Mutating a minibinder against a bacterial NUDIX hydrolase

Target, a bacterial NUDIX hydrolase: MKHCPQCGTGVENKIPSGDTLHRAVCPACQTIHYENPKIVAGCIPEWENKILLCRRAIEPRLGLWTIPAGFMELGESTEEAAVRETLEEANADVRIHTLFGLFSLPHVSQVYVVYRAHLLNLNYKPGPESLEVQLVSLTDIPWAQLAFPVIHESLSRYVQDVQTARSNTHSAVVPPQKHRSSPSSS

Starting binder: NRSRRAQARVLEKYDEMLQAAESREEKKRVLRMQKRFLRRQAKYYIFIAFLGNLDDVEEEEDEEAFERQIEEKQERVSREFMRLLDEYLRRQ

Co-folded model of the target and the binder:
């Protein structure tokens, strides 16, 4: 934020009295403008031993794959946001099953809340922002074509949970991805 | 380019959804989706427009003055782009 949304005056980046962090402060109206991380909510829709993925129709990461997810709106719960985004991106009807994970991305000021969900029918089809919507087996997950590191992390943990018949709730910090590297020795 | 064509296709699909909507509530839902999409695209294109303006940057010996010039150019592009978007949304 560079200008006060109330009066248009250029803001100062400083630490207000009684605070520990820099904030945008309007020198004209003295309003302190706080900015907080965004919540991204989504789900892994399950049908038998397959999951539903969406292929992005627009930048960033045009043409790459993701789970249905998007920014949480004011006035809705994280579960409601996950269901809404799944309907919008894939025209898919889901019922939330369980919280799968909470992933912190401090470098982009985002928190991902990911659910496991039951896909209720096979009537899914691409929404306007999806090129494709596809139900894939776990062996057919397009690992090299996933849109974001957090999606790769989520699906990696999901596959492991399914393979070990565990129902974990995951919590992790996901760092930015640098360059492509060799698979880890782990 | 590919990004502009992809954006145009998405907007065209939203227009088709609006024309196909039979109830006022369906139209409102599609307009909310379109508005959210356009806001995300505006933020993305503000960043791209800022990168395109880097060739107009004047050299400054004062580091604070140079940083201020960069911030002012980015903010000018951002305000103009958001203003045009708001005008477009009002006409809908």
């Amino acid at each position: 934020m560079k200008h006060c949304p109330q009066c248009g005056t250029g803001v100062e980046n400083k630490i207000p009295s009684g605070d520990t962090l820099h904030r945008a402060v309007c020198p004209a109206c003295q309003t302190i403008h706080y900015e907080n991380p965004k919540i991204v909510a989504g789900c892994i829709p399950e049908w038998e031993n397959k999951i539903l993925l969406c292929r992005r129709a627009i930048e960033p990461r045009l043409g790459l794959w993701t789970i249905p997810a998007g920014f949480m709106e004011l006035g809705e719960s994280t579960e409601e946001a996950a269901v809404r985004e799944t309907l919008e991106e894939a025209n898919a009807d889901v019922r939330i099953h369980t919280l799968f994970g909470l992933f912190s991305l401090p470098h982009v000021s985002q928190v991902y809340v990911v659910y496991r969900a039951h896909l209720l029918n096979l009537n899914y089809k691409p929404g306007p922002e999806s090129l494709e919507v596809q139900l894939v087996s776990l062996t057919d997950i397009p690992w090299a074509q996933l849109a974001f590191p957090v999606i790769h992390e989520s699906l990696s943990r999901y596959v492991q949970d399914v393979q070990t018949a565990r129902s974990n709730t995951h919590s992790a910090v996901v760092p930015p991805q640098k360059h492509r590297s060799s698979p880890s020795s782990s | 380019n590919r990004s502009r064509r992809a954006q145009a296709r998405v907007l065209e699909k939203y227009d088709e959804m609006l024309q196909a909507a039979e109830s006022r509530e369906e139209k409102k839902r599609v307009l909310r989706m379109q508005k959210r999409f356009l806001r995300r695209q505006a933020k993305y294109y503000i960043f791209i427009a800022f990168l395109g303006n880097l060739d107009d940057v004047e050299e400054e010996e004062d580091e604070e003055a140079f940083e201020r010039q960069i911030e002012e150019k980015q903010e000018r592009v951002s305000r103009e782009f958001m203003r045009l978007l708001d005008e477009y949304l009002r006409r809908q």

All structures here are computed, and binding effects are predicted from those models rather than measured.

1. The first mutation is binder arginine 36 to tyrosine. On helix 2, Arg36 forms salt bridges with target Glu73 and Glu88, close to target Arg84. Introduce tyrosine and the prediction is a large decline in binding. The variant has no reliable placement, plausibly because a neutral ring cannot replace those charge pairs. The starting design remains the template for further mutations.

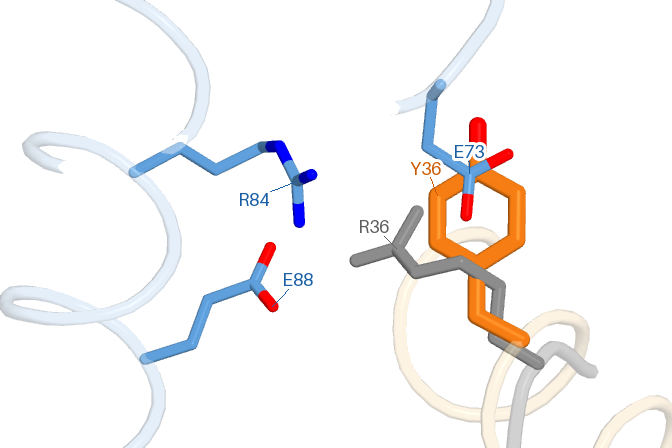
Arginine 36 to tyrosine, with the old side chain gray, the new one orange, and target Glu73, Arg84 and Glu88 blue. These views use one predicted model apiece and draw its polar contacts as dashes; only those that persist from model to model count as bonds in the text.

2. Glutamine 7 to arginine, at a helix 1 site without steady target contact, accompanies arginine 36 to histidine at the salt-bridging site. We'd expect binding to be weaker than the template's. The new contacts are uncertain; histidine, shorter and mostly neutral, probably serves the target's glutamates poorly.

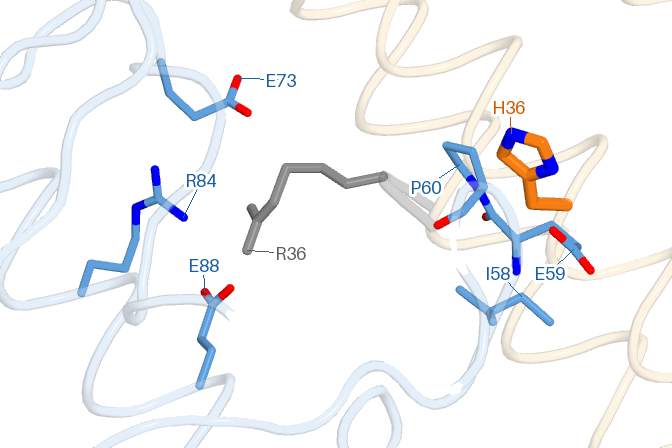
Arginine 36 to histidine, overlaid on the template's pose, with target Glu73, Arg84 and Glu88.

3. Alanine 6 to valine alters a helix 1 contact with target Leu62, while arginine 36 to glutamate reverses the salt-bridging charge. Binding probably deteriorates sharply. No dependable arrangement emerges. Repulsion from target Glu73 and Glu88 is plausible, though valine may contribute.

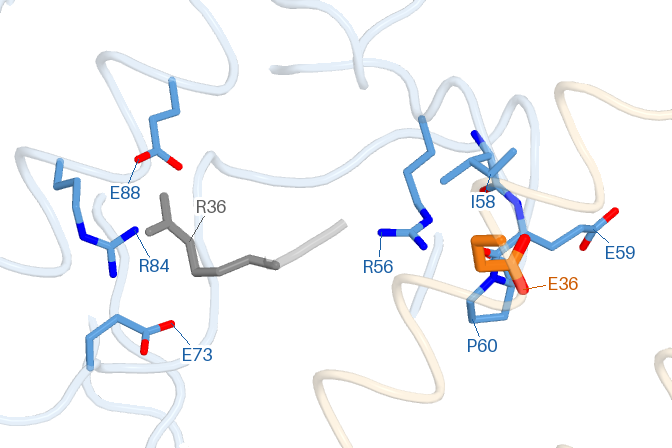
Arginine 36 to glutamate, overlaid on the template's pose, with target Glu73, Arg84 and Glu88.

4. Alanine 6 to methionine comes with phenylalanine 37 to alanine. Ala6 touches target Leu62; Phe37, on helix 2, rests against target Ile58 and Glu129. The predicted outcome is a destabilized complex. Its geometry is unresolved, and either crowding at position 6 or losing the ring could be responsible.

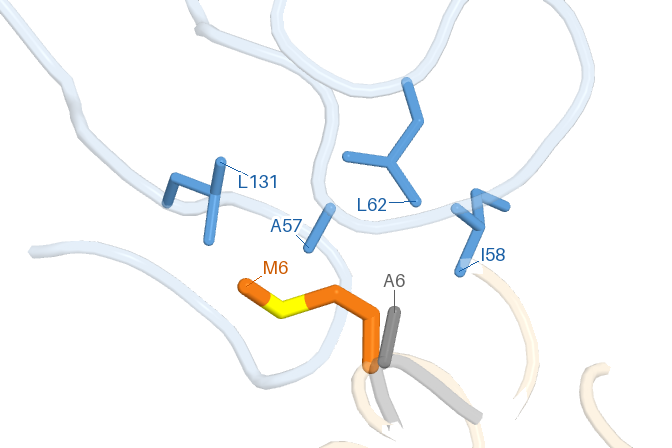
Alanine 6 to methionine, with target Ala57, Ile58, Leu62 and Leu131.

5. This round pairs tyrosine 14 to arginine with glutamate 75 to lysine. Tyr14, on helix 1, lies against target Pro128 and hydrogen-bonds to target Glu129; Glu75, on helix 3, has no lasting target contact. The pair is predicted to leave the binder holding much less tightly. No trustworthy binding mode appears, perhaps because arginine cannot reproduce the ring's fit against proline.

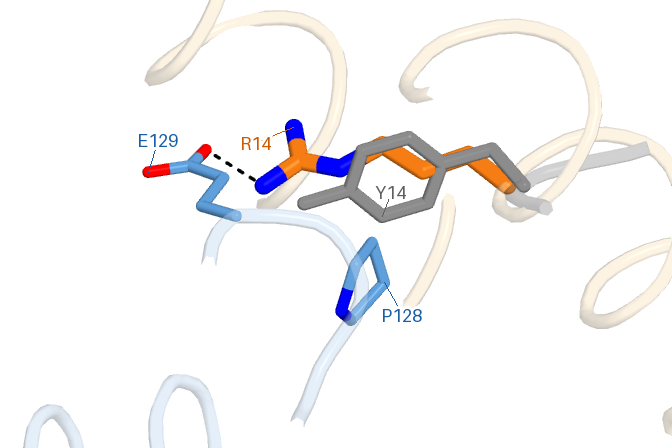
Tyrosine 14 to arginine, with target Pro128 and Glu129.

6. Aspartate 15 to serine changes a helix 1 residue with no regular target partner. Incorporating it is predicted to boost affinity. Ser15 also stays off the target, but binder Arg2 gains a salt bridge with target Glu59. Removing a negative charge may help indirectly against this glutamate-rich site. This variant becomes the template.

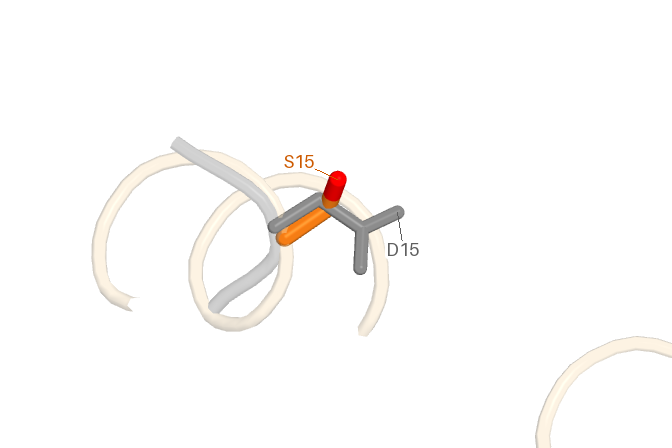
Aspartate 15 to serine, with no target residue near enough to draw.

7. Alanine 6 to aspartate replaces the methyl group touching target Leu62. Introduce it and the modelled result is a decline in binding. Asp6 still meets Leu62, but binder Arg2 loses its contact with that leucine. A carboxylate likely suits this hydrophobic spot poorly.

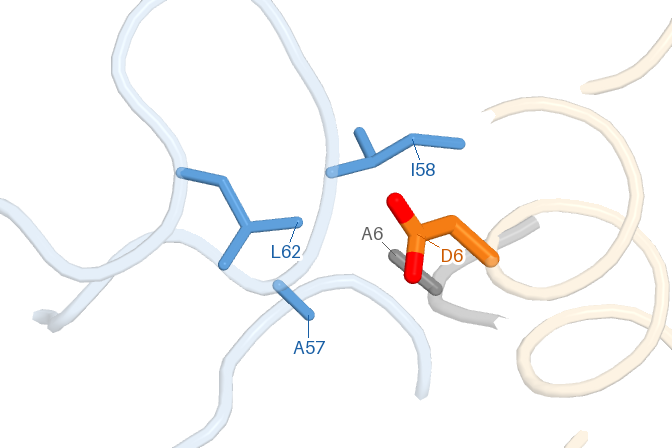
Alanine 6 to aspartate, with target Ala57, Ile58 and Leu62.

8. Helix 2 takes arginine 40 to methionine and tyrosine 45 to proline. Arg40 lies against target Phe71 and forms a salt bridge with target Glu129; Tyr45 grazes target Glu59. We'd expect binding to be far weaker than the template's. The binder cannot be placed reliably. Methionine lacks the bridging charge and proline may disrupt the helix, so either could matter.

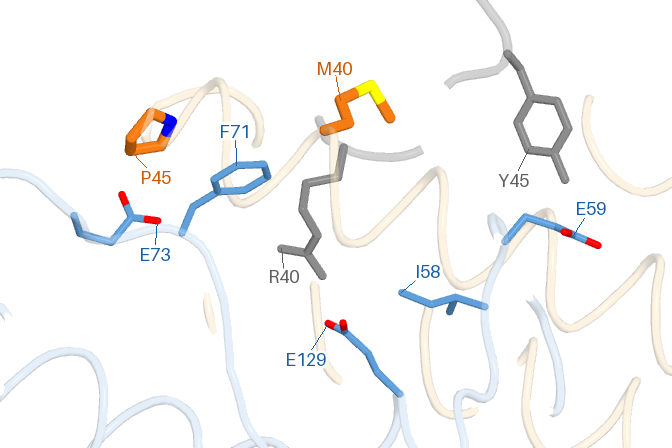
Arginine 40 to methionine and tyrosine 45 to proline, overlaid on the template's pose, with target Glu59, Phe71 and Glu129.

9. Arginine 36 to tyrosine recurs on the Ser15 template, where Arg36 still pairs with target Glu73 and Glu88. Predicted binding deteriorates greatly. Placement is again uncertain, reinforcing the inference that this acidic patch needs a positive partner.

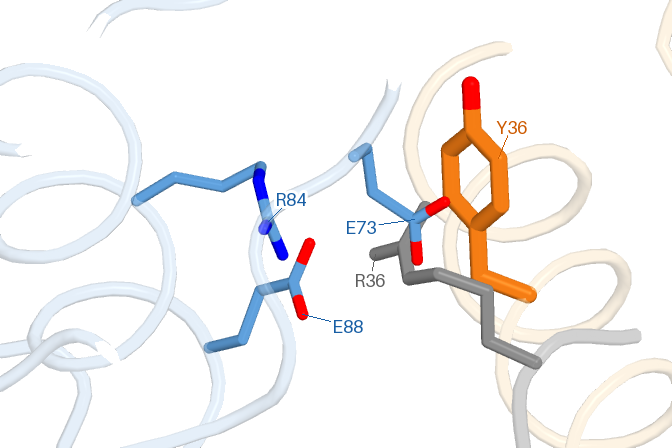
Arginine 36 to tyrosine, with target Glu73, Arg84 and Glu88.

10. Arginine 9 to methionine joins arginine 36 to glutamate. Arg9, on helix 1, brushes target Ala57 and Leu131, while Arg36 holds its salt bridges. The computed outcome is a less stable complex. Met9 has no steady contact, and Glu36 only skims target Glu73. Lost charge pairing is the likely cause; the contacts do not explain why the decline is milder than in round 3.

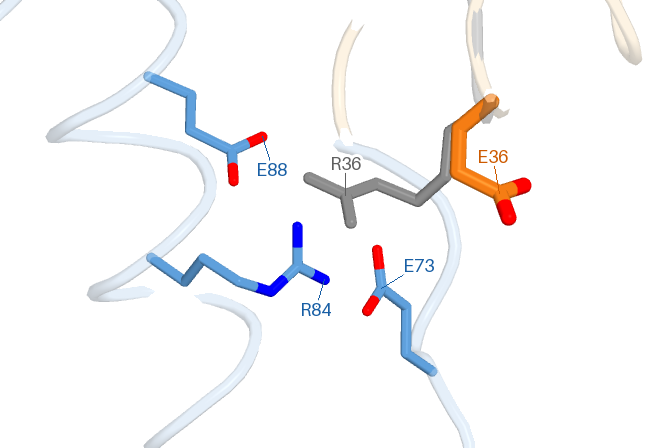
Arginine 36 to glutamate, with target Glu73, Arg84 and Glu88.

11. Helix 2 receives glutamine 41 to asparagine and lysine 43 to glutamate. Gln41 hydrogen-bonds to the backbone of target Glu59; Lys43 sits near the like-charged target Lys38. The pair is expected to leave the binder attached less tightly. Asn41 only grazes target Ile58 and Glu59, and Glu43 finds no consistent partner. Asparagine may be too short for the backbone bond.

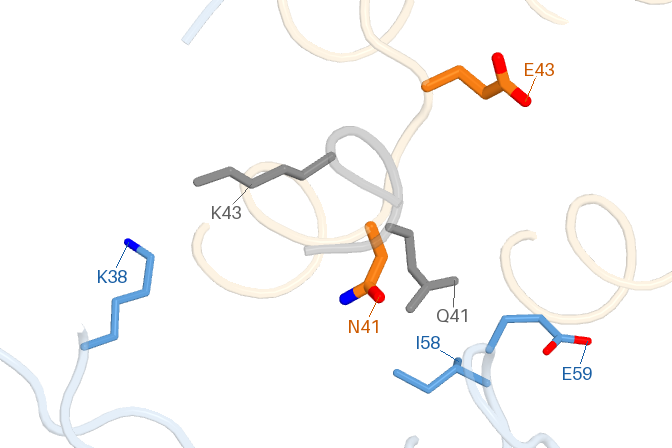
Glutamine 41 to asparagine and lysine 43 to glutamate, with target Lys38, Ile58 and Glu59.

12. Glutamine 41 to leucine changes only the residue bonded to target Glu59's backbone. Incorporating it is predicted to reduce affinity. Leu41 makes no lasting target contact. Its side chain cannot hydrogen-bond, which, with round 11, suggests that both reach and polarity matter here.

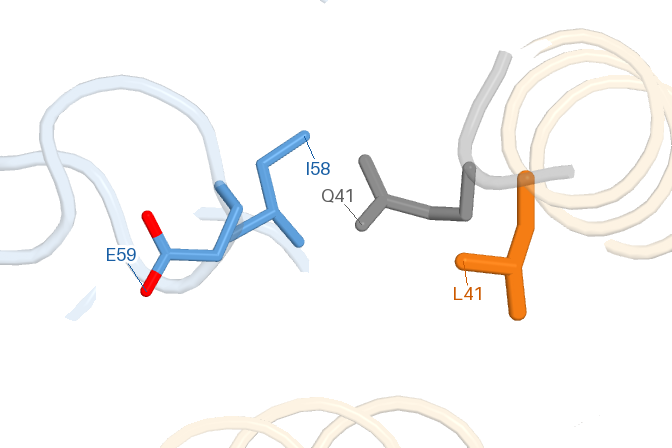
Glutamine 41 to leucine, with target Ile58 and Glu59.

13. Tyrosine 45 to arginine replaces a ring in marginal contact with target Glu59. Introduce it and predicted binding shows essentially no shift. Arg45 brushes target His3 and Pro5 instead, apparently trading one peripheral contact for another. The template keeps Tyr45.

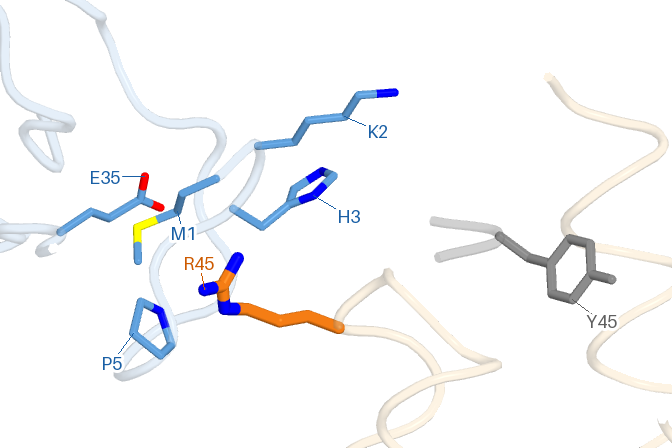
Tyrosine 45 to arginine, with the template overlaid on the new pose and target residues including His3 and Pro5.

14. Arginine 40 to methionine now accompanies lysine 43 to glutamate. Arg40 engages target Phe71 and Glu129, while Lys43 neighbours target Lys38. We'd expect much weaker binding than the template's. The contacts cannot be assigned. Met40 is shared with round 8, which points toward the lost salt bridge without isolating it.

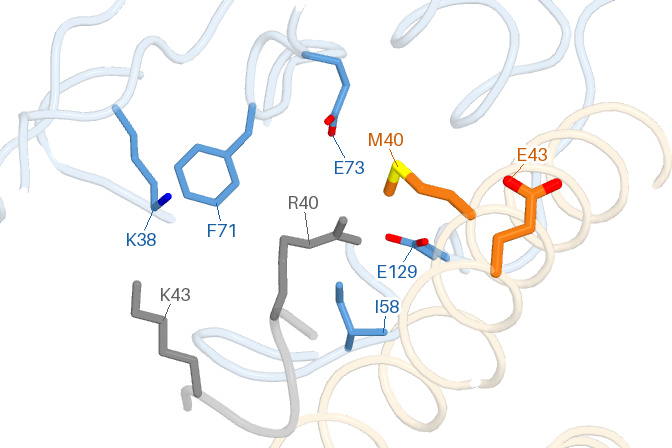
Arginine 40 to methionine and lysine 43 to glutamate, overlaid on the template's pose, with target Lys38, Phe71 and Glu129.

15. Valine 77 to isoleucine and leucine 85 to phenylalanine enlarge helix 3 residues that lack steady target contacts. Binding is predicted to improve. Neither new residue engages the target, so contacts leave this unexplained, although better packing within the binder is possible. Both mutations enter the template.

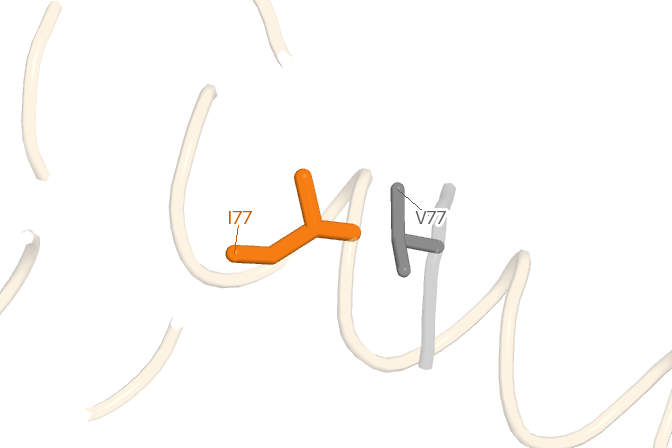
Valine 77 to isoleucine, with no target residue near enough to draw.

16. Lysine 43 to glutamate comes with isoleucine 46 to glycine. Lys43 is near target Lys38; Ile46, in the loop after helix 2, has no regular target partner. The predicted outcome is a strongly stabilized complex. Glu43 forms a salt bridge with Lys38, Gly46 stays off the target, and binder Ser3 gains a hydrogen bond to target Glu59. Attraction replaces likely repulsion, yet Glu43 makes no such bridge in round 11. A more flexible loop or the retained Gln41 may permit it here, so neither mutation earns sole credit. Both join the template.

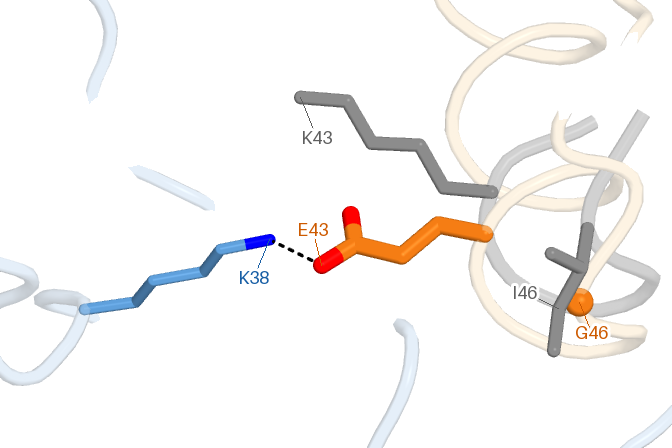
Lysine 43 to glutamate and isoleucine 46 to glycine, with target Lys38.

17. Arginine 2 to tyrosine is paired with tyrosine 44 to glutamate. Arg2, on helix 1, bridges to target Glu59 and touches target Leu62; Tyr44, on helix 2, lies against target Glu59 and Pro60. The pair is predicted to leave the binder holding far less tightly. Tyr2 keeps Leu62 and Glu44 keeps Pro60, but both lose Glu59. Binder Ser3, Ala6 and Ile48 also lose target Glu59, Leu62 and Lys2, respectively. Removing a positive charge and adding a negative one around Glu59 plausibly loosens this region.

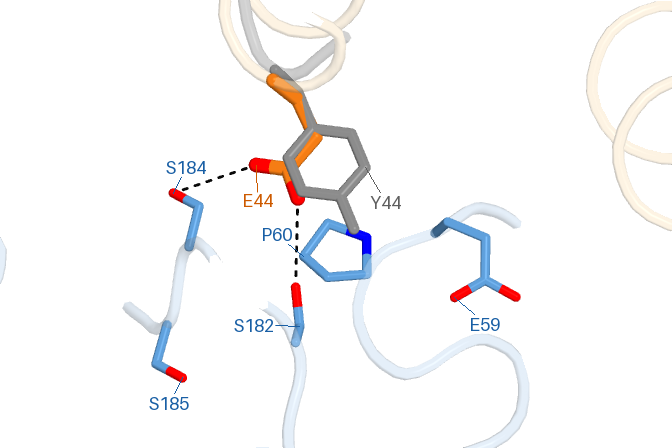
Tyrosine 44 to glutamate, with target residues including Glu59 and Pro60.

18. Phenylalanine 37 to leucine accompanies glutamine 41 to alanine. Both old residues touch target Ile58; Phe37 also meets target Glu129, and Gln41 bonds to target Glu59's backbone. Incorporating the pair is expected to reduce affinity. Leu37 keeps only Ile58, and Ala41 has no steady partner. Binder Arg2 and Gln7 lose target Leu62 and Ile58, respectively, while binder Ile48 shifts from target Lys2 to His3. The smaller side chains probably underfill the surface around Ile58, and the template stands.

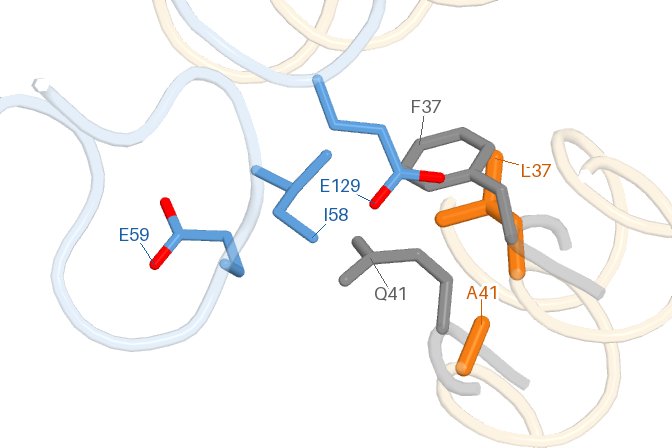
Phenylalanine 37 to leucine and glutamine 41 to alanine, with target Ile58, Glu59 and Glu129.

The best design is the round 16 template, carrying Ser15, Glu43, Gly46, Ile77 and Phe85. Its interface is modelled with confidence, and its predicted binding is far stronger than the starting design's.

Final binder: NRSRRAQARVLEKYSEMLQAAESREEKKRVLRMQKRFLRRQAEYYGFIAFLGNLDDVEEEEDEEAFERQIEEKQERISREFMRLFDEYLRRQ

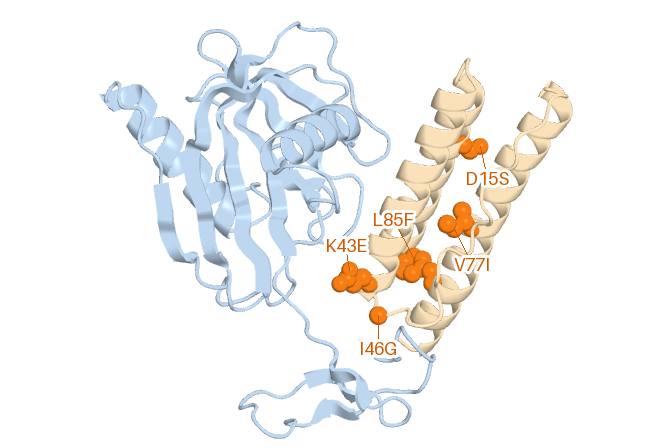
The final complex, with the target pale blue, the binder pale orange, and side chains that differ from the start as orange spheres.

The predictions favor a binder that complements this target's charges: arginines at binder positions 2, 36 and 40 facing target Glu59, Glu88 and Glu129, and Glu43, together with Gly46, facing target Lys38. They favor aromatic rings at positions 14, 37 and 44, against target Pro128, Ile58 and Pro60, although that evidence comes from paired mutations. Position 41 appears to need glutamine's long, polar side chain to reach target Glu59's backbone, and position 6 a small nonpolar residue beside target Leu62. Away from the interface, Ser15 and the Ile77 and Phe85 pair are also favored. The predictions argue against neutralizing or reversing the bridging arginines, placing acids at positions 6 or 44, shrinking residues 37 or 41, and possibly putting proline in helix 2.